# Shaping an antibody Fv against a Mur ligase domain

The target is a Mur ligase domain-containing protein from Desulfosarcina, possibly just one domain of it: MYLKKYHIHFVGIGGIGMSGIAELLLNLGYRVSGSDVKASDITVNLARLGGIIHIGHRAEQIVDADVVVVSSAIDRQNPEVSAARQAAIPVIPRAEM

The starting binder is an antibody Fv: VH: EVQLQESGPSLVKPSQTLSLTCSVTGDPSSITRLSWIRKFPGNKLEYMGYIDILGEPTYHPSLKSRISITRDTSKNQYYLQLNSVTTEDTATYYCASKAGEVWGAGTTVTVSS VL: DIVLTQSPATLSVTPGDSVSLSCRASQSIYKFLHWYQQKSHESPRLLIKYATELHSGIPSRFSGSGSGTDFTLSINSVETEDFGMYFCQQDYSATKTFGGGTKLEIK

Computed backbone of the complex, before any changes:
Amino acid sequence: MYLKKYHIHFVGIGGIGMSGIAELLLNLGYRVSGSDVKASDITVNLARLGGIIHIGHRAEQIVDADVVVVSSAIDRQNPEVSAARQAAIPVIPRAEM
Amino acid sequence: EVQLQESGPSLVKPSQTLSLTCSVTGDPSSITRLSWIRKFPGNKLEYMGYIDILGEPTYHPSLKSRISITRDTSKNQYYLQLNSVTTEDTATYYCASKAGEVWGAGTTVTVSS
Amino acid sequence: DIVLTQSPATLSVTPGDSVSLSCRASQSIYKFLHWYQQKSHESPRLLIKYATELHSGIPSRFSGSGSGTDFTLSINSVETEDFGMYFCQQDYSATKTFGGGTKLEIK
């Protein structure tokens, strides 16, 4: 099954649970992007796998996302979450992935 | 490649319900958001609403009381229903994918007695 | 609703001219703006998405710029197939809206 057009954007992609899901999706051929407050070995590895990784949180980073995935640690005032809600892009918790 | 095609009646009487279908062929998994857009006489475009990847619709507030956008994923079809039409609903109706990357050919609907 | 104001309403040019079309938003929409072309009796065609990203298959004479409230579509050396209507559309709010359009016509 070929799923290259689905774009999943992760807010806090460098967290252990988030990065595991992101890596799985990359291996399955999804488009994956994400953000984190700082770079790490995890975010470097996701970029090597083809993920589009942003350091810091900015509203424009959710460009063309079909769904935004958040961890419970992400503040409701996060600019990416606010932009997704403004545009009526689905925002779902990691657990529902 | 993916293609979109609108179908439905070309003439609807005032006060009736306009029902249109958007059929997806080619690669239907490439459609993640499906929008309904209409062009009025005079070249004005209106974004009527869309249905997202989770199946949740979002509607223009001016249409919210009489519009319905739904889908049947088993048939690769999306539907527009517009209740209580008037002559002001005469337009060419399009379905389009996310960001308008793919558009249907459009179907012209006239609302007339 | 976010209002998009396109100017000019009509732009008359000779093939080979370079032109710029303006779209101004009533509030900041960041880069969440798309540009479409629609010729007579055809469906709209995506030219530029997210203010600056040229869509696949669109000639490189088309480009987009801007962010926030002021956006520009530029056409370097207009060709005869470029005449028609041009619309901007914002994708920032749940209530998506179009601009009123700019007609590009032959002088």
């Amino acid at each position: 099954m070929y799923l290259k057009k689905y774009h999943i954007h992760f807010v806090g992609i460098g967290g252990i649970g988030m990065s595991g899901i992101a890596e799985l999706l990359l291996n399955l051929g999804y488009r994956v992007s994400g953000s984190d407050v700082k770079a790490s070995d995890i975010t470097v590895n996701l970029a090597r796998l083809g993920g589009i990784i942003h350091i810091g949180h900015r509203a424009e980073q959710i460009v063309d996302a079909d769904v935004v995935v958040v961890s419970s640690a992400i503040d409701r005032q996060n600019p990416e979450v606010s932009a997704a809600r403004q545009a009526a892009i689905p925002v779902i918790p990691r657990a529902e992935m | 490649e993916v293609q979109l095609q609108e179908s439905g009646p070309s003439l609807v009487k005032p006060s009736q319900t306009l029902s249109l279908t958007c059929s997806v062929t080619g690669d239907p998994s490439s459609i993640t958001r499906l929008s309904w857009i209409r062009k009025f006489p005079g070249n004005k475009l209106e974004y009527m609403g869309y249905i997202d990847i989770l199946g949740e619709p979002t509607y223009h507030p001016s249409l919210k009381s009489r519009i319905s956008i739904t889908r049947d994923t088993s048939k690769n079809q999306y539907y527009l229903q517009l209740n209580s039409v008037t002559t002001e609903d005469t337009a060419t109706y399009y379905c389009a994918s996310k960001a308008g990357e793919v558009w249907g050919a459009g179907t012209t609907v006239t609302v007339s007695s | 609703d976010i209002v998009l104001t396109q100017s000019p309403a009509t732009l008359s040019v000779t093939p080979g001219d370079s032109v710029s079309l303006s779209c101004r938003a009533s509030q900041s929409i960041y880069k969440f703006l798309h540009w479409y072309q629609q010729k007579s009796h055809e469906s709209p065609r995506l030219l530029i998405k997210y203010a600056t990203e040229l869509h696949s298959g669109i000639p490189s004479r088309f480009s987009g710029s801007g962010s926030g409230t002021d956006f520009t579509l530029s056409i370097n050396s207009v060709e005869t197939e470029d005449f028609g209507m041009y619309f901007c559309q914002q994708d920032y709010s749940a209530t998506k809206t179009f601009g009123g359009g700019t007609k590009l016509e032959i002088k």

The site spans the target's N-terminal residues, a helix and loop from Ala59 to Asp66, and a second helix and loop from Ala83 to Pro90. Binder residues are marked heavy or light, and the others belong to the target. Numbering runs sequentially along each chain, with no antibody scheme. Every structure and binding outcome here is computed, and none is measured.

Each design is built on the running best, initially the starting Fv, and compared with it.

## The Asp64 loop and the N-terminus

What follows from heavy p.Lys98Asn with light p.Tyr30Leu and p.Asp91Ile?

Predicted binding is sharply reduced, and no reliable complex emerges. In the starting Fv, heavy Lys98 in CDR-H3 forms a salt bridge with Asp66 and a hydrogen bond to the Asp64 backbone. Asparagine is shorter and neutral, so it probably serves this acidic loop poorly. Light Tyr30, which rests on Ala59, and light Asp91, which grazes Ala87, may also contribute.

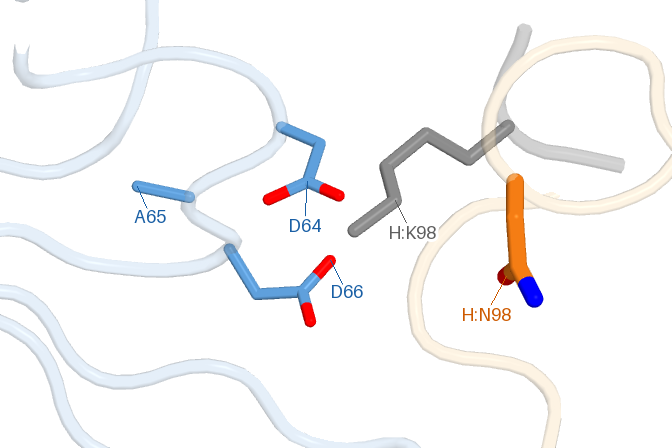
Heavy p.Lys98Asn is laid onto the earlier pose near Asp64 and Asp66, with the old side chain gray, the new one orange and target residues blue. These views use one predicted model apiece and draw its polar contacts as dashes; a bond that most other predictions lack is treated as absent in the text.

How do heavy p.Ser30Asp and p.Ile31Tyr fare with light p.Ile29Val and p.Tyr92Phe?

Predicted affinity decreases. In CDR-H1, heavy Asp30 adds a salt bridge to Lys5, and heavy Tyr31 reaches Leu3. Light Phe92 keeps the tyrosine's contacts with Gln86 and Ala87, while light position 29 stays clear of the target. Light Phe32 loses Glu60, but the contacts do not clearly explain the decline.

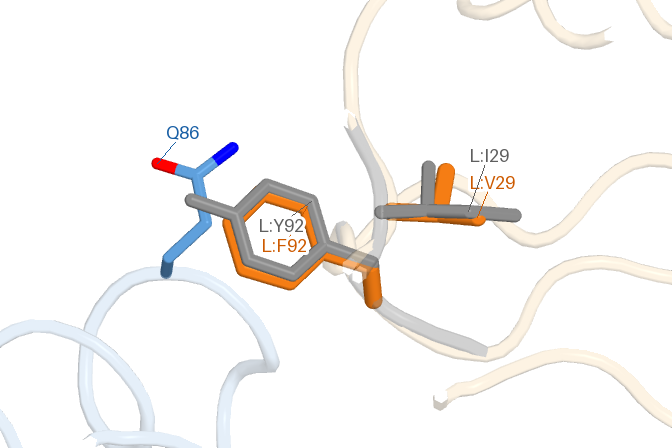
Light p.Tyr92Phe and p.Ile29Val are shown with target Gln86.

What happens with heavy p.Tyr50Asn and p.Lys98Asp plus light p.Tyr50Phe?

The predicted loss is large, leaving no trustworthy pose. Heavy Tyr50 in CDR-H2 normally hydrogen-bonds to the backbone of Ala87 and Ala88, which asparagine may be too short to reach. Light Tyr50 in CDR-L2 bonds to the Asp64 backbone, and phenylalanine lacks its hydroxyl. Heavy Asp98 would also bring negative charge to two target aspartates. Any of these could be responsible.

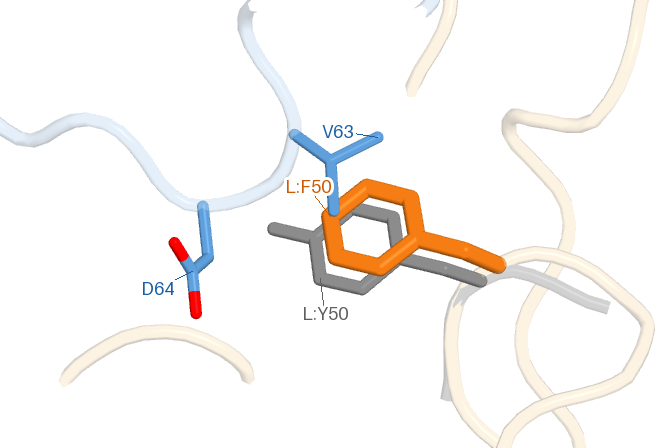
Light p.Tyr50Phe is laid onto the earlier pose beside Val63 and Asp64.

Where do heavy p.Ser29Asp and p.Ile53Val with light p.Tyr30His and p.Tyr92Phe rank?

This design scores above the starting Fv and becomes the running best, carrying all four swaps forward. Light His30 in CDR-L1 keeps the Ala59 contact and adds packing and a hydrogen bond with Glu60, a plausible source of the gain. The smaller heavy Val53 still covers Tyr6 and Asp66, and heavy Asp29 only brushes Lys4. Light Phe92 stays on Gln86 but loses the backbone bond to Ala87, and heavy Ser30 leaves Lys5.

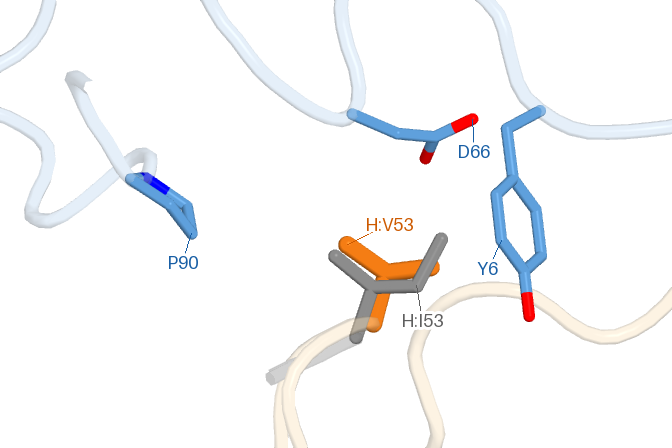
Heavy p.Ile53Val is shown among Tyr6, Asp66 and Pro90.

## Around Glu60 and Gln86

What comes of heavy p.Thr58Ile with light p.His30Tyr and p.Phe92Tyr?

Predicted binding is essentially unchanged, so the running best stays. Light Tyr30 lies against Ala59 and Glu60 without the histidine's hydrogen bond, which suggests that bond is not essential. Either ring at light 92 sits on Gln86, and either residue at heavy 58 merely grazes Ala88.

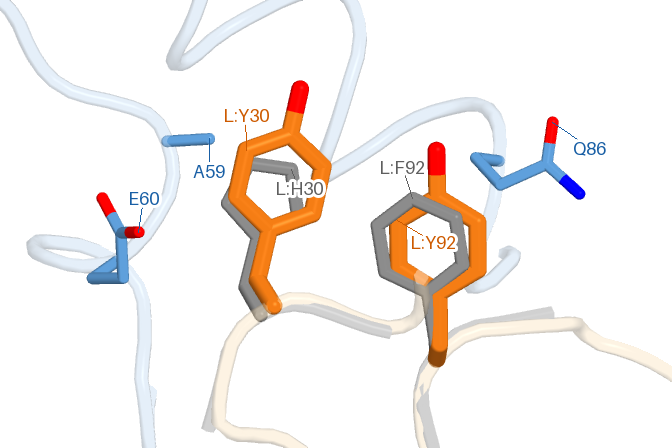
Light p.His30Tyr and p.Phe92Tyr are shown with Ala59, Glu60 and Gln86.

How does heavy p.Lys98Arg do alongside light p.Phe92Asp and p.Ser93Gln?

Predicted affinity decreases steeply, and the Fv cannot be placed with confidence. In the running best, heavy Lys98 bridges both Asp64 and Asp66. Arginine keeps the charge, but its broader tip may fit poorly, especially with the target's Arg31 nearby. In CDR-L3, light Asp92 removes the ring from Gln86, and light Gln93 enlarges a marginal contact, so arginine cannot be singled out.

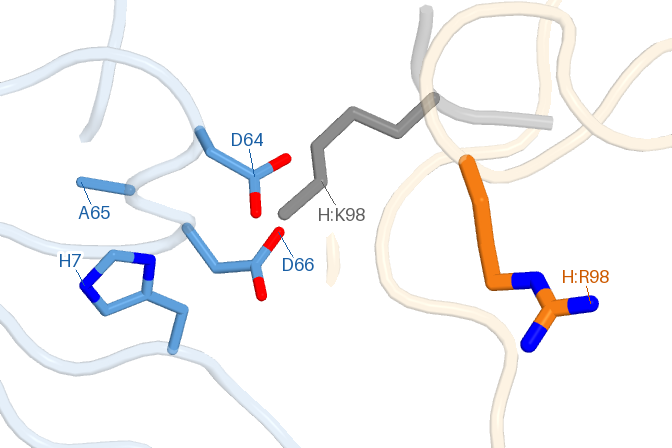
Heavy p.Lys98Arg is laid onto the earlier pose near His7, Asp64 and Asp66.

What is the effect of heavy p.Thr32Asp and p.Leu54Ser with light p.Tyr50Trp and p.Ser93Gly?

The design scores far below the running best and has no dependable pose. Heavy Thr32 sits against Tyr6 and hydrogen-bonds to Asp66, which would probably repel an aspartate. Heavy Ser54 gives up the nonpolar bulk that covers Pro90. Light Trp50 puts a larger ring at Val63 and Asp64, while light Gly93 may loosen its loop.

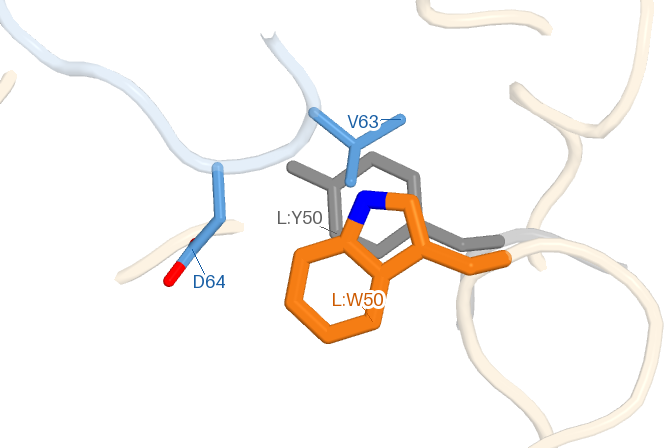
Light p.Tyr50Trp is laid onto the earlier pose at Val63 and Asp64.

## CDR-H2, CDR-L3 and the Ala87 region

What do heavy p.Tyr50Ile and p.Asp52Met do together with light p.His30Gly and p.Ala94Ser?

They bring a large predicted loss, with no settled binding mode. The side chain of heavy Ile50 cannot hydrogen-bond to the backbone of Ala87 or Ala88, and light Gly30 has no side chain to offer Glu60. Heavy Met52 lengthens a residue beside Pro90. Light Ala94 bonds to Gln86 through its backbone, which serine could in principle preserve.

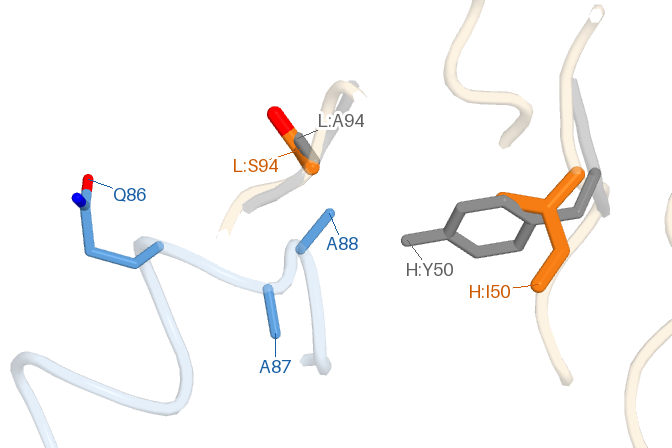
Light p.Ala94Ser and heavy p.Tyr50Ile are shown with Gln86, Ala87 and Ala88.

How do heavy p.Asp52His and p.Glu101Lys perform with light p.His30Tyr?

Predicted binding is reduced. Heavy Lys101 in CDR-H3 turns a like-charge encounter with Asp64 into a salt bridge, which should help. Heavy His52 stays on Pro90 and bonds to the Ala88 backbone, but heavy Tyr50 loses its own bond there, and light Tyr30 drops the one to Glu60. Since light Tyr30 is tolerated in an earlier combination, heavy His52 is the likelier suspect.

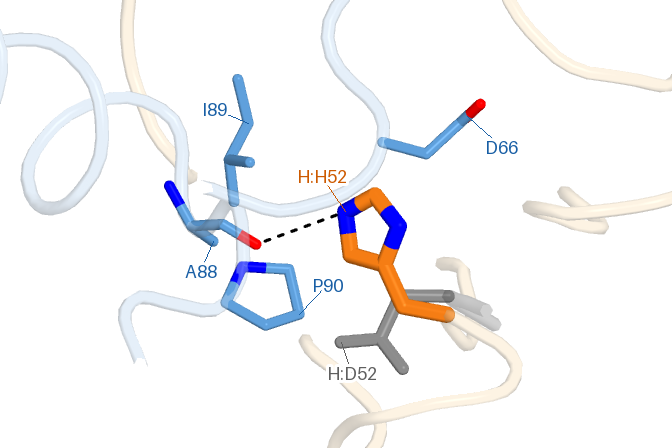
Heavy p.Asp52His is shown near Asp66, Ala88 and Pro90.

What results from heavy p.Lys98Asn with light p.Gln27Val and p.Ser93Asn?

Predicted affinity decreases greatly, and no credible complex forms. Light Gln27 has no steady contact to lose, and light Ser93 only skims Gln86 and Ala87. Losing the salt bridges from heavy Lys98 to Asp64 and Asp66 is therefore the most likely cause.

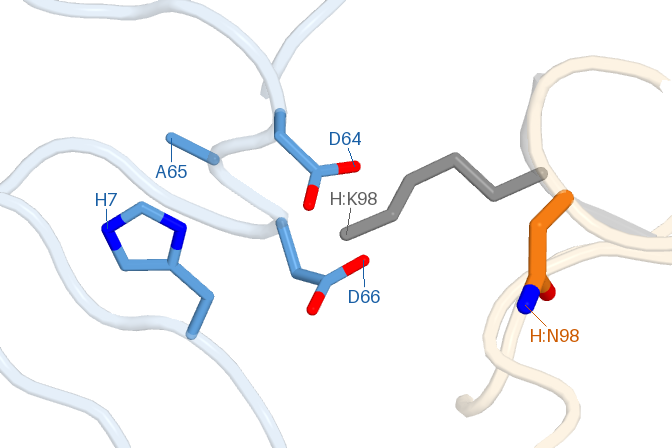
Heavy p.Lys98Asn is shown with His7, Asp64 and Asp66.

Where do heavy p.Asp29Asn and p.Thr58Val with light p.Phe92Leu and p.Ser93Asn land?

They score below the running best. Heavy Val58 now rests on Ala88, light Asn93 meets Gln86, and light Leu92 keeps Gln86 while restoring the backbone bond to Ala87. Heavy Asn29 stays peripheral, and light Phe32 loses Ala59. These contacts do not account for the drop, though the complex survives with light Asn93, adding to the suspicion on heavy Asn98.

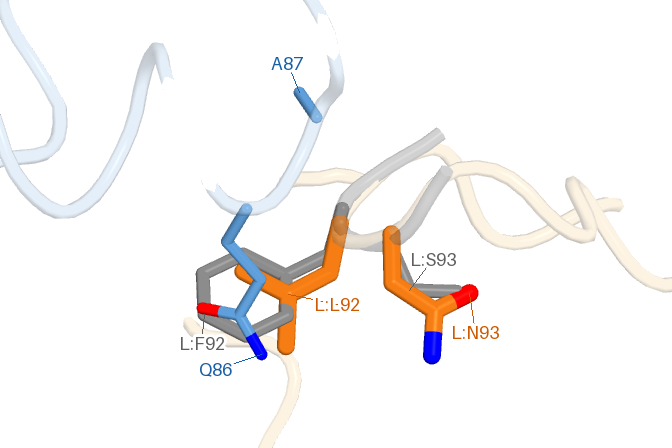
Light p.Phe92Leu and p.Ser93Asn are shown beside Gln86 and Ala87.

## Val63, Asp64 and the surrounding rim

What happens with heavy p.Ser30Thr plus light p.Tyr50Trp and p.Ser93Ala?

Predicted binding holds about level, and the swaps are not kept. Light Trp50 covers Val63 and Asp64 without the tyrosine's hydrogen bond. Heavy Thr30 settles against Lys4, and light Ala93 is as marginal as serine. Tryptophan can apparently fit here, so the earlier loss involving it more likely reflects its companion swaps.

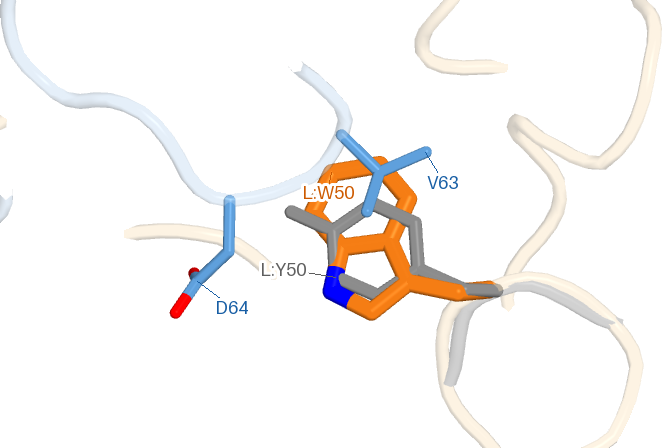
Light p.Tyr50Trp is shown against Val63 and Asp64.

How do heavy p.Thr58Ile and p.Glu101Lys fare with light p.Leu33Phe?

Predicted binding is improved, and all three swaps enter the new running best. Heavy Lys101 replaces repulsion from Asp64 with a salt bridge, and light Tyr50 shifts its hydrogen bond from that residue's backbone to its side chain. Heavy Ile58 still only grazes Ala88, and light Phe33 makes no steady target contact. The charge reversal is the most direct explanation, though it is never tested alone and also appears in a losing design.

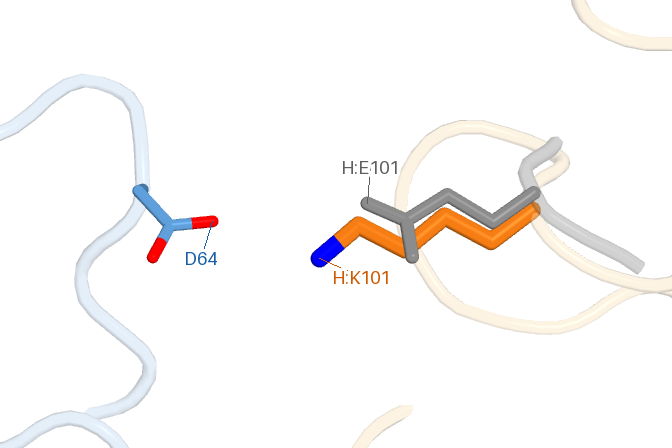
Heavy p.Glu101Lys is shown with target Asp64.

What follows from heavy p.Asp29Val, p.Asp52Phe and p.Lys101Asn with light p.His30Ala?

Predicted affinity decreases by a wide margin. Heavy Asn101 loses the Asp64 salt bridge, and light Ala30 lets go of Ala59 and Glu60. Heavy Phe52 spreads over Ala88, Ile89 and Pro90, but heavy Tyr50 loses its bond to Ala87. Heavy Val29 only skims Tyr6. The added nonpolar contact seems unable to offset the lost polar ones.

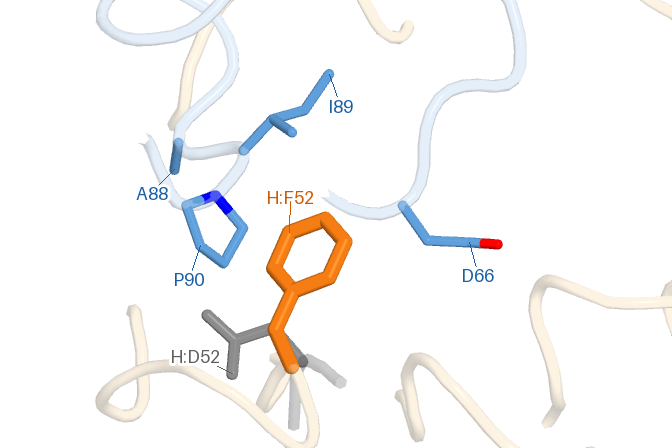
Heavy p.Asp52Phe is shown near Ala88, Ile89 and Pro90.

What comes of heavy p.Asp29Leu, p.Thr32Trp and p.Tyr50Phe with light p.Ser93Leu?

The result is a large predicted loss. Heavy Trp32 keeps Tyr6 but loses Asp66, and heavy Phe50 touches Ala88 without the tyrosine's bonds to the target backbone. Heavy Leu29 loses its faint N-terminal contacts, while light Leu93 gains packing on Gln86. The missing hydroxyls at heavy 32 and 50 probably cost more than the new packing returns.

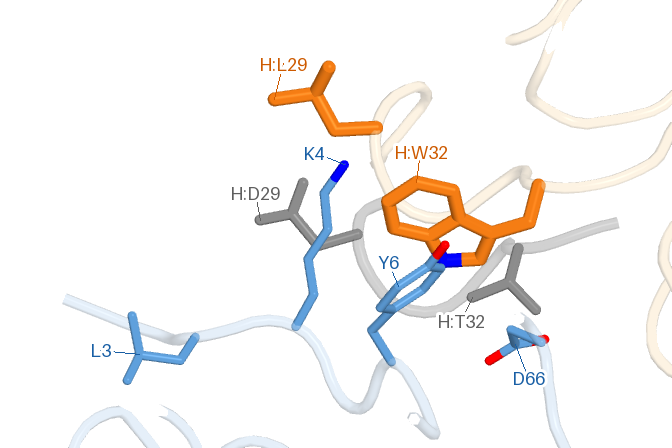
Heavy p.Thr32Trp and p.Asp29Leu are shown with Leu3, Lys4, Tyr6 and Asp66.

How do light p.Tyr50Val, p.Phe92Arg and p.Ala94Asn compare?

They score far below the running best, with no convincing pose. Light Val50 lacks both the ring that covers Val63 and the hydroxyl that bonds to Asp64. Light Arg92 puts a charge where phenylalanine lies on Ala83 and Gln86, and light Asn94 may crowd the backbone pairing with Gln86. Their separate effects are unknown.

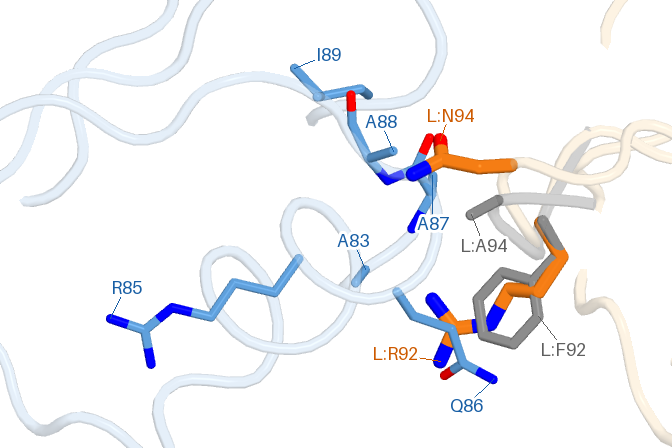
Light p.Phe92Arg and p.Ala94Asn are laid onto the earlier pose near Ala83, Gln86 and Ala87.

## The whole interface

The best design overall carries heavy p.Ser29Asp, p.Ile53Val, p.Thr58Ile and p.Glu101Lys, with light p.Tyr30His, p.Leu33Phe and p.Tyr92Phe. Its predicted binding is far above that of the start, and the modelled interface is moderately confident.

Its sequence is: VH: EVQLQESGPSLVKPSQTLSLTCSVTGDPDSITRLSWIRKFPGNKLEYMGYIDVLGEPIYHPSLKSRISITRDTSKNQYYLQLNSVTTEDTATYYCASKAGKVWGAGTTVTVSS VL: DIVLTQSPATLSVTPGDSVSLSCRASQSIHKFFHWYQQKSHESPRLLIKYATELHSGIPSRFSGSGSGTDFTLSINSVETEDFGMYFCQQDFSATKTFGGGTKLEIK

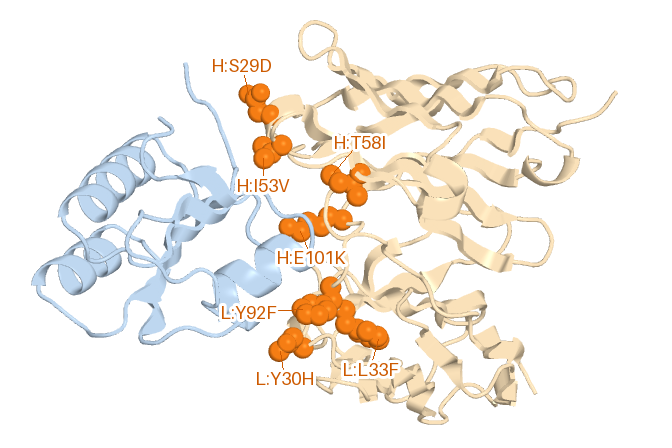
The whole final complex shows the target in pale blue and the binder in pale orange, with side chains that differ from the start as orange spheres.

The swaps always come in groups, so what the predictions favor is inferred from patterns. They favor lysines at heavy 98 and 101 facing the acidic loop at Asp64 and Asp66. They also favor a small hydroxyl side chain at heavy 32 for Asp66, and tyrosine at heavy 50 for the backbone of Ala87 and Ala88. Every design that replaces heavy Thr32, Tyr50 or Lys98 suffers a large predicted loss, even when arginine stands in for lysine.

On the light chain, the predictions favor rings: histidine or tyrosine at 30 for Ala59 and Glu60, tyrosine or tryptophan at 50 for Val63 and Asp64, and phenylalanine or tyrosine at 92 for Gln86. The best design also keeps nonpolar cover from light Phe32 on Ile62 and Val63, heavy Val53 on Tyr6 and heavy Leu54 on Pro90. Light Ala94 and Lys96 bond to the backbone of Gln86 and Ala87, respectively.

The predictions argue against acidic residues facing Asp64 or Asp66, a larger side chain at heavy 52, a tiny one at light 30, a charge at light 92, and extra packing that comes at the expense of the central hydrogen bonds and salt bridges.